# Side-chain changes in a helical minibinder directed at the enamine deaminase RidA

The target was a bacterial enamine deaminase of the RidA family, whose members clear reactive enamine and imine intermediates from the cell. The binder was a 70-residue helical minibinder. Every structure described here was modelled, and every effect on binding comes from a computed judgment of the interface, not from an experiment.

Target sequence: MFAQAGGPAFEKKNYNYNEWAKGRFSEVVTVVNPGKWIFLGGIGPEQEGDGKILYKGDFHGQCMYAWQKIKKLLGMHGATLNDIVKTTIYMTDIRHFAEWGKCRSQAIQGAEVPASTLLNVTQLAWPDMMIEIDVMAVTAK

Starting design: SEEEERRLRAAFRGKLDEFIEGLFAMDPALREKYPGKKAEDLSDEEKYAILRDQQGSWLELYIRAHERDQ

The starting design had no reliable predicted placement on the target, so nothing certain can be said about which of its side chains met which target residues. Mutations were then tried in successive rounds, each on the best design so far. A mutation was carried forward only when the new version was predicted to be better; otherwise the next round returned to the same parent.

## Helix 4, position 55

The first round made a single mutation, Q55→Y, in helix 4 of the binder. Because the parent had no dependable pose, the contacts of Q55 were unknown.

Q55→Y: probably a better binder. The mutation was kept. In the new model, Y55 lay against R24 and F97 of the target. A likely reason is that an aromatic ring offers a broad face to both an arginine and a phenylalanine, which glutamine cannot do.

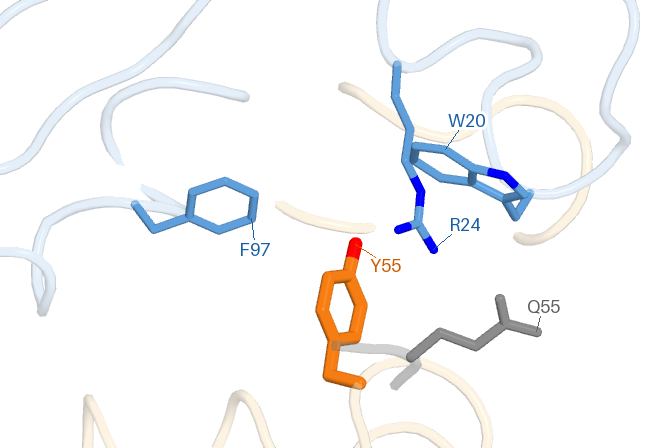
Q55→Y in close-up, with the old side chain in gray, the new one in orange and the target's residues, including R24 and F97, in blue. In every panel, a dashed line is a polar contact in that particular model; the text follows the consensus of the predictions, so the two can differ.

## Helix 2 against the target's 97–106 helix

The next round moved to helix 2 of the binder, which ran alongside a target helix containing F97, A98, G101, K102 and S105. The mutation was G22→M. G22 has no side chain, and it made only light contact with A98, G101 and K102.

The G22→M variant is thought to leave this binder much less able to bind the target, and it was dropped. The model no longer gave a trustworthy placement, so no contacts can be assigned to M22. The probable reason is size: where glycine sat so near the target, a long side chain may have had no room.

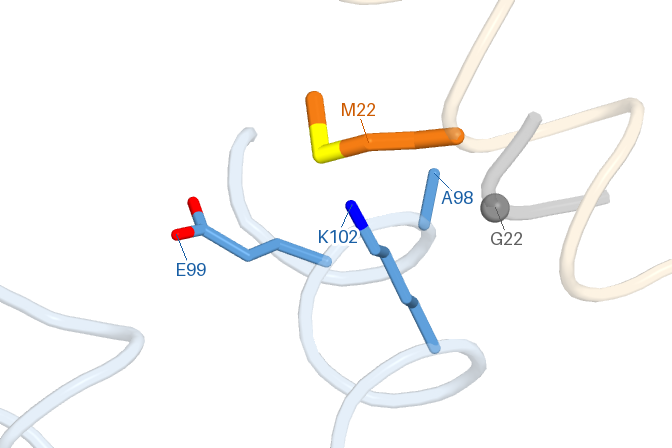
G22→M in close-up, with the target's A98, E99 and K102.

The third round combined three mutations in the same helix, E18→D/F19→L/M26→E. E18 sat near E99 of the target, two negative charges side by side. F19 rested on A98, and M26 covered F97 and G101.

The triple variant was predicted to engage the target far less strongly than the best design so far, which stayed unchanged. Again the binder could not be placed with confidence. M26→E is one plausible contributor, since it put a charge where a greasy side chain had faced F97, but the three mutations were not tested apart.

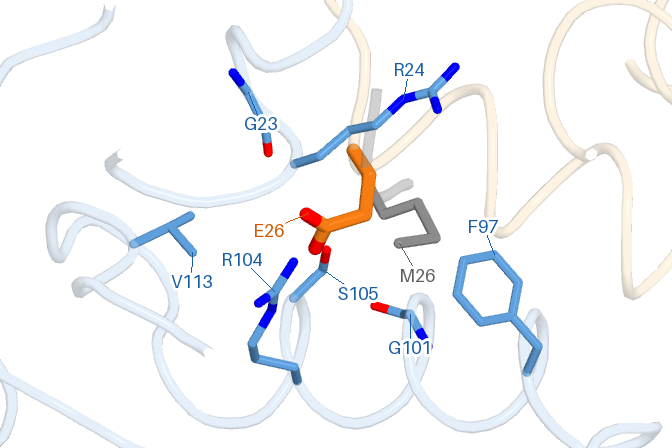
M26→E in close-up, the variant laid onto the earlier design's pose, with the target's F97, G101 and R104 among the residues drawn.

The fourth round tried F19→Y/M26→F/Q54→D. F19 and M26 had the contacts just described, while Q54, in helix 4, lightly met R24.

F19→Y/M26→F/Q54→D: probably a better binder. All three mutations were carried forward. Y19 stayed on A98, and D54 kept its slight contact with R24. F26 now reached R24, F97, G101 and R104. Elsewhere in the binder, L23 gained contact with F97, D27 with R24 and L61 with I94, while a hydrogen bond from the backbone of A25 to S105 was lost. The larger, aromatic side chain at 26 probably helped by covering more of the target, though the gain belongs to the set as a whole.

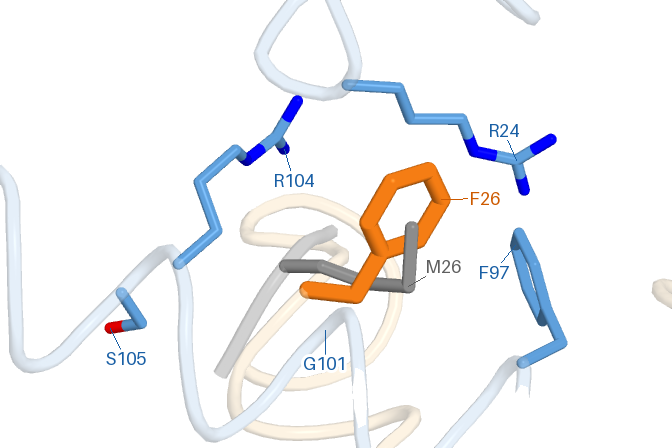
M26→F in close-up, with the target's R24, F97, G101, R104 and S105.

The fifth round returned to position 22 with G22→F. The glycine still sat lightly against A98, G101 and K102.

The G22→F variant is thought to leave this binder much less able to bind the target, so glycine was retained. No dependable pose remained. Phenylalanine is aromatic and methionine is not, yet both failed in the model, which fits the idea that bulk was the difficulty.

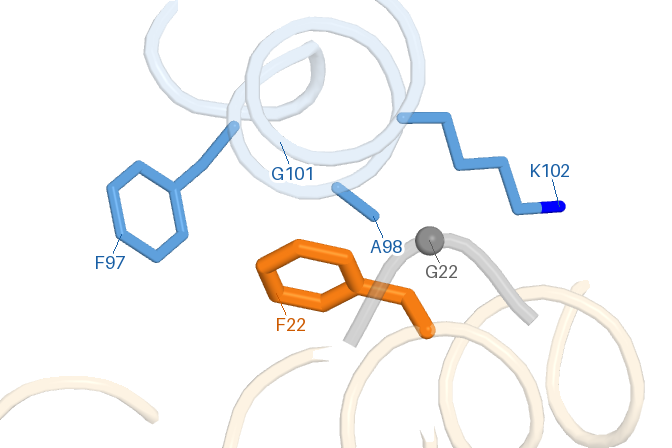
G22→F in close-up, with the target's F97, A98, G101 and K102.

## Helix 5 and the turn into helix 3

The sixth round made Y62→L in helix 5. Y62 had been lying against R95, in a target loop that also holds D93 and I94.

The Y62→L variant was predicted to engage the target far less strongly than the best design so far, and Y62 was kept. The variant had no reliable placement. Leucine has neither the aromatic ring nor the hydroxyl of tyrosine, and so was probably a poorer partner for an arginine.

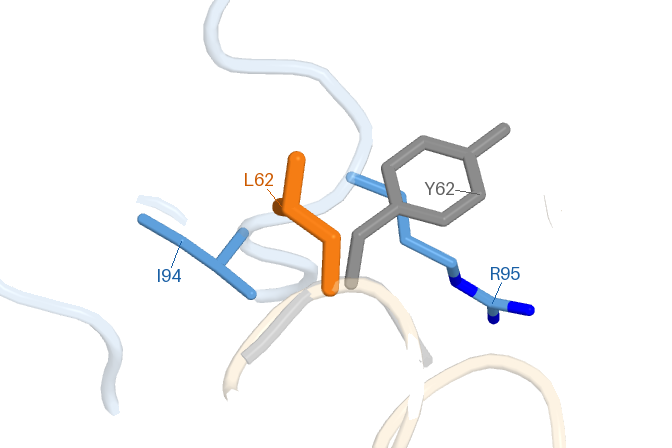
Y62→L in close-up, with the target's I94 and R95.

The seventh round changed four positions at once, Y19→N/D27→G/P28→Y/D69→E. Y19 covered A98. D27, in the loop before helix 3, touched R24 and formed a salt bridge with it. P28, at the start of helix 3, rested on G23. D69, far along helix 5, formed a salt bridge with R95, although it also sat near the like-charged D93.

Y19→N/D27→G/P28→Y/D69→E: probably a much worse binder. None of the four was kept, and the model offered no pose to trust. D27→G removed the negative charge paired with R24, which may have contributed, but the round cannot separate it from the other three.

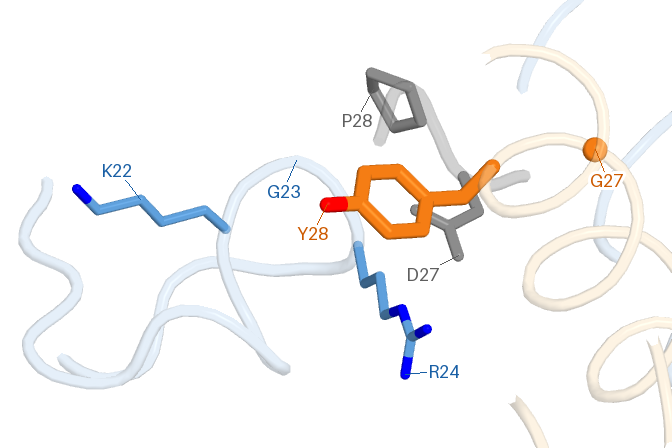
P28→Y and D27→G in close-up, the variant laid onto the earlier design's pose, with the target's K22, G23 and R24.

The eighth round made L61→R in helix 5. L61 had been seated against I94 of the target.

The L61→R variant is thought to leave this binder much less able to bind the target, and L61 was restored. This time a pose was retained, but R61 had only a faint contact with I94. A long, charged side chain probably suits a greasy isoleucine poorly.

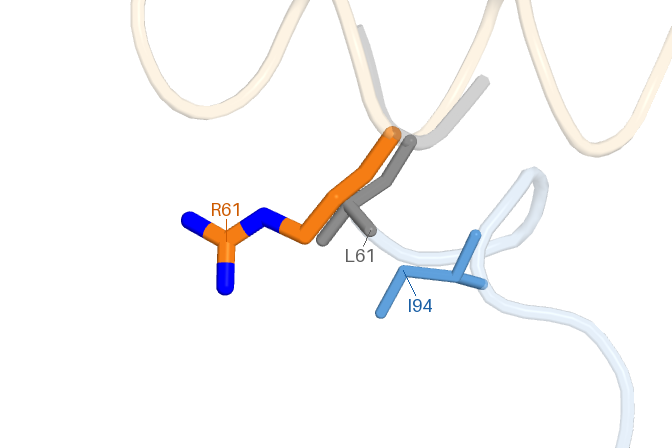
L61→R in close-up, with the target's I94.

The ninth round took D27→N/D54→Q/Y55→F/D69→N. D27 and D69 held their salt bridges with R24 and R95. D54 touched R24 slightly, and Y55 both lay against R24 and hydrogen-bonded to it.

The quadruple variant was predicted to engage the target far less strongly than the best design so far, and it was not adopted. Its placement was unreliable. Three of the mutations replaced a negative charge with a neutral group close to target arginines, a likely handicap, though the share of each remains unknown.

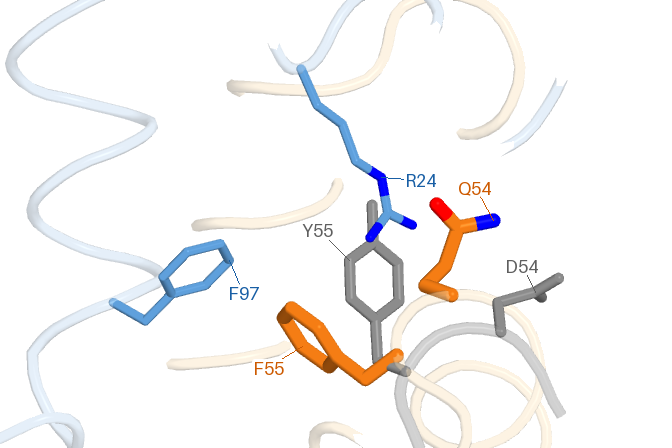
Y55→F and D54→Q in close-up, with the target's R24 and F97.

## Position 25 and the start of helix 3

The tenth round made A25→W near the end of helix 2. The small A25 had been in contact with K102.

A25→W: probably a better binder. Tryptophan was carried forward. W25 spread over K102, S105 and Q106, and its backbone hydrogen-bonded to S105. E21 of the binder also gained a salt bridge with K102, while Y55 lost its hydrogen bond and its close contact with R24. The wide aromatic surface of tryptophan probably outweighed that loss.

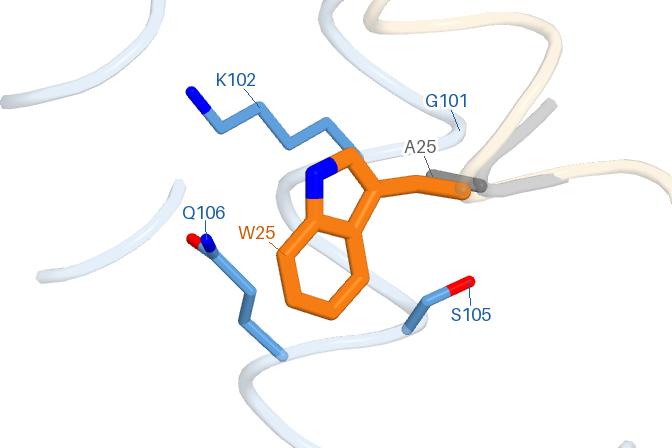
A25→W in close-up, with the target's G101, K102, S105 and Q106.

The eleventh round made P28→K alone. P28 was resting on G23.

The P28→K variant is thought to leave this binder much less able to bind the target, and proline was kept. The whole binder shifted, and K28 held no lasting contact with the target. Y19 exchanged A98 for R95, L23 lost A98 and W25 lost K102. In return, the backbone of G22 hydrogen-bonded to R24, and F24 of the binder met W20 of the target. Losing helix 2 contacts fits the poor prediction, but the contacts do not show why lysine should have caused the shift.

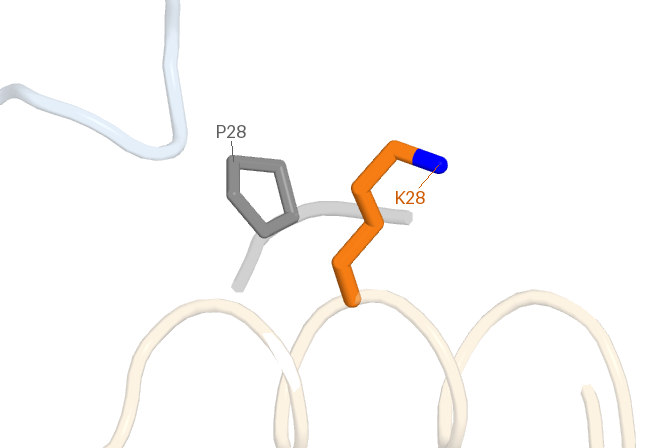
P28→K in close-up, the old binder laid onto the new pose, with no target residue close enough to be drawn.

## Position 58, and position 28 again

The twelfth round made W58→F in helix 5. W58 lay against R24 and F97.

The W58→F variant was predicted to engage the target more strongly than the best design so far, and it took that place. F58 stayed on F97 and met I94 instead of R24. The contacts changed partners without growing in number, so they explain the gain only in part; a smaller ring that is still aromatic may simply have fitted better between greasy neighbors.

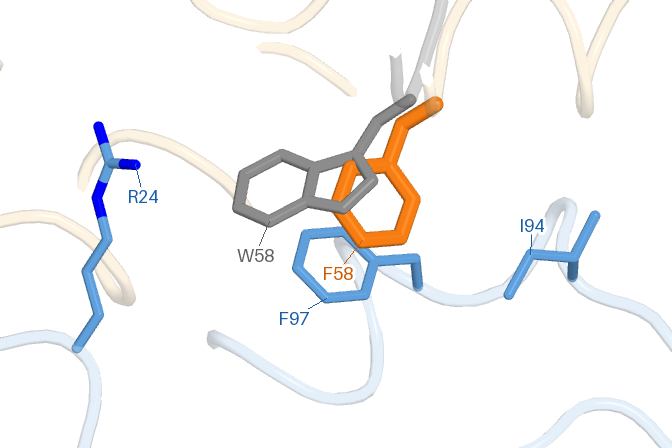
W58→F in close-up, with the target's R24, I94 and F97.

The thirteenth round repeated P28→K, now in a binder carrying F58. P28 again sat on G23.

P28→K: probably a much worse binder. Proline stayed. The same shift appeared, with K28 free of the target and the same helix 2 contacts with A98 and K102 lost. The smaller ring at 58 therefore did not make lysine acceptable by itself, and the cause of the shift remained unclear.

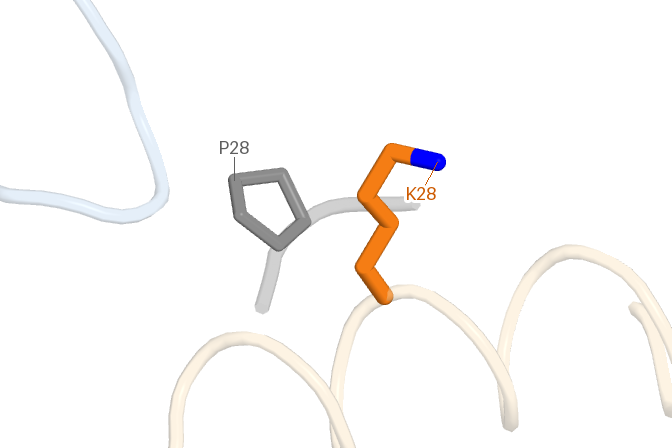
P28→K in close-up, the old binder laid onto the new pose, with no target residue close enough to be drawn.

The fourteenth round made Y55→L in helix 4. By this stage Y55 had only slight contact with R24 and F97.

The Y55→L variant is thought to leave this binder much less able to bind the target, so Y55 was retained. No placement could be relied on. Leucine is greasy but lacks the ring and the hydroxyl, and those features probably matter beside R24, even though the modelled contact was light.

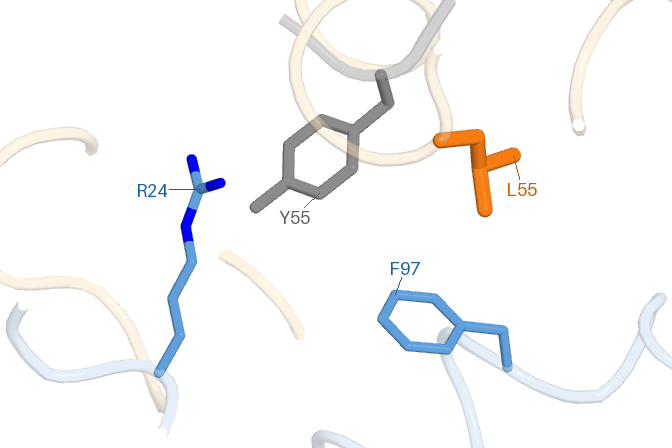
Y55→L in close-up, the variant laid onto the earlier design's pose, with the target's R24 and F97.

The fifteenth round made P28→L, once more replacing the proline that rested on G23.

The P28→L variant was predicted to engage the target far less strongly than the best design so far, and it was set aside. The model lost any confident pose. Leucine is as greasy as proline, so a loss of greasiness is unlikely to be the cause, and the contacts offer no better explanation.

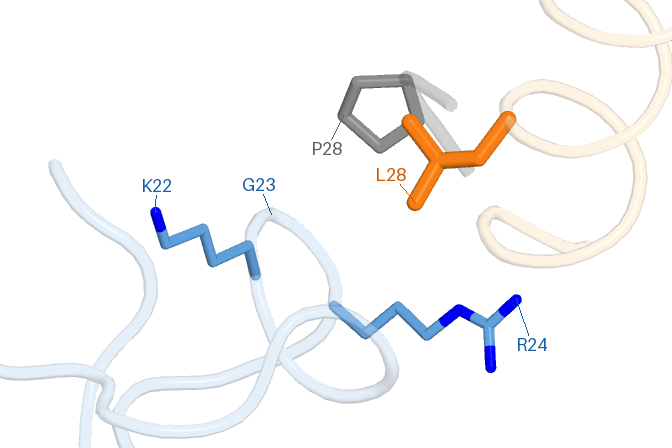
P28→L in close-up, the variant laid onto the earlier design's pose, with the target's K22, G23 and R24.

## Helix 2 and the 28–29 corner in combination

The sixteenth round combined K15→F/L23→I/W25→A. K15 had no steady contact with the target. L23 covered F97 and A98. W25 covered K102, S105 and Q106, with its backbone hydrogen-bonded to S105.

K15→F/L23→I/W25→A: probably a much worse binder. The parent was kept, as the variant had no trustworthy pose. W25→A gave up the broad surface gained earlier, which probably hurt, but the other two mutations may also have played a part.

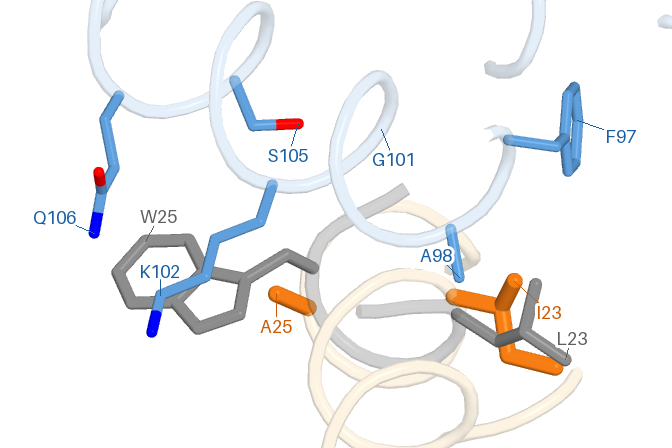
W25→A and L23→I in close-up, the variant laid onto the earlier design's pose, with the target's F97, A98, K102 and S105 among the residues drawn.

The seventeenth round tried E4→Q/P28→K/A29→S/L61→S. E4, in helix 1, and A29 made no steady contact with the target, while P28 sat on G23 and L61 on I94.

The E4→Q/P28→K/A29→S/L61→S variant is thought to leave this binder better able to bind the target, and all four mutations were carried forward. K28 now stayed on G23 and shared a backbone-to-backbone hydrogen bond with it. The side chain of S29 hydrogen-bonded to the backbone of K22, S61 remained against I94, and Q4 touched nothing. Elsewhere, the backbones of F26 and D54 formed hydrogen bonds to R104 and R24, and Y55 again lay against R24. The hydroxyl of S29 gave a polar link that alanine could not, a probable help, but the round does not show which partner made lysine tolerable.

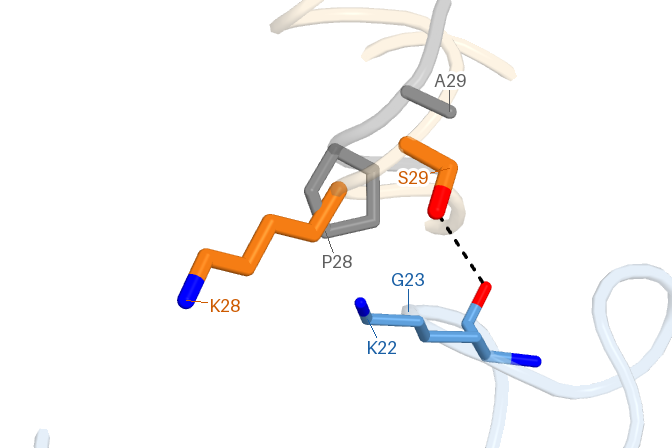
P28→K and A29→S in close-up, with the target's K22 and G23.

The eighteenth round combined G22→V/F26→N/Y62→W/D69→W. G22 lightly met A98, G101 and K102. F26 covered R24, F97, G101 and R104, and its backbone hydrogen-bonded to R104. Y62 lay against R95, and D69 formed a salt bridge with it.

The quadruple variant was predicted to engage the target far less strongly than the best design so far, and it was rejected. It had no dependable pose. Exchanging the charge of D69 for a neutral ring and the ring of F26 for a small polar group probably both cost something, but neither was tested alone.

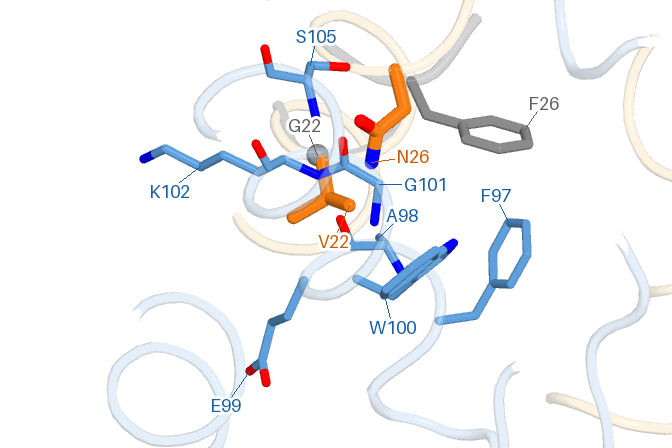
F26→N and G22→V in close-up, the variant laid onto the earlier design's pose, with the target's F97, A98, G101 and K102 among the residues drawn.

The nineteenth round tried Y19→F/W25→E/F26→M/F58→W. Y19 rested on A98 and F58 on F97, while W25 and F26 had the broad contacts already described.

Y19→F/W25→E/F26→M/F58→W: probably a much worse binder. The parent stood. A pose survived, and F19 still covered A98, while W58 met I94 and F97. E25 kept K102 and the backbone hydrogen bond to S105 but lost Q106, and M26 kept only F97 and G101. Less aromatic cover at 25 and 26 is the likeliest reason, although all four changed together.

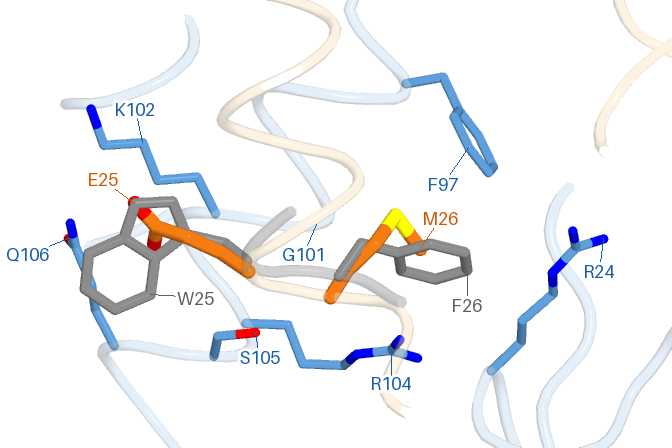
F26→M and W25→E in close-up, with the target's R24, F97, K102, R104 and S105 among the residues drawn.

## The final complex

The best design overall was the one from the seventeenth round. It was predicted to be a far better binder than the starting design, with a confidently modelled interface.

Final design: SEEQERRLRAAFRGKLDEYIEGLFWFDKSLREKYPGKKAEDLSDEEKYAILRDDYGSFLESYIRAHERDQ

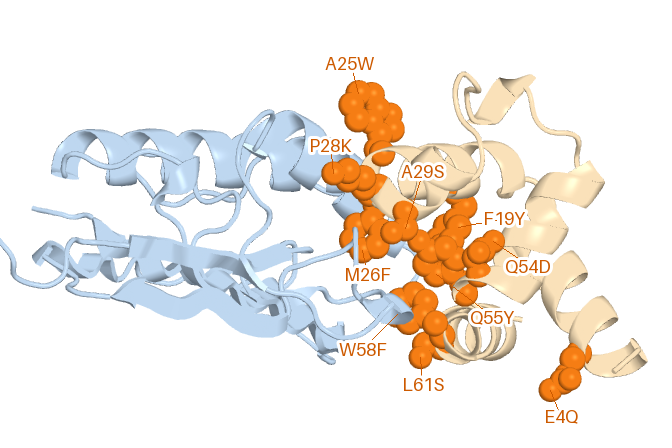
The whole final complex, target in pale blue and binder in pale orange, with the side chains that differ from the start shown as orange spheres.

## What this target wants from a binder

The predictions favor a binder whose helix 2 lies along the target's 97–106 helix with aromatic and greasy side chains. Tryptophan at 25 has the clearest support, because it was predicted to help when changed alone. Phenylalanine at 26 is favored too, but only from rounds with several mutations, as are leucine at 23 and an aromatic residue at 19. Position 22 should stay glycine: methionine and phenylalanine each failed alone in the model, and valine failed in company.

Around the target's arginines, the predictions favor tyrosine at 55 near R24 and tyrosine at 62 near R95; leucine was predicted to be much worse at either. Aspartates at 27 and 69 offer negative charge to R24 and R95 respectively, and are best kept, though they were only ever changed alongside other residues. Near I94 and F97, position 58 favors phenylalanine over tryptophan, and position 61 accepts leucine or, in the final combination, serine, but not arginine.

Position 28 calls for the most caution. Lysine was predicted to be harmful alone, twice, yet was part of the best design together with serine at 29 and two other mutations. Leucine there also failed alone. The wider lessons are to avoid bulk at 22, to avoid losing aromatic cover at 25 and 55, and not to assume that a residue that works in one combination will work by itself.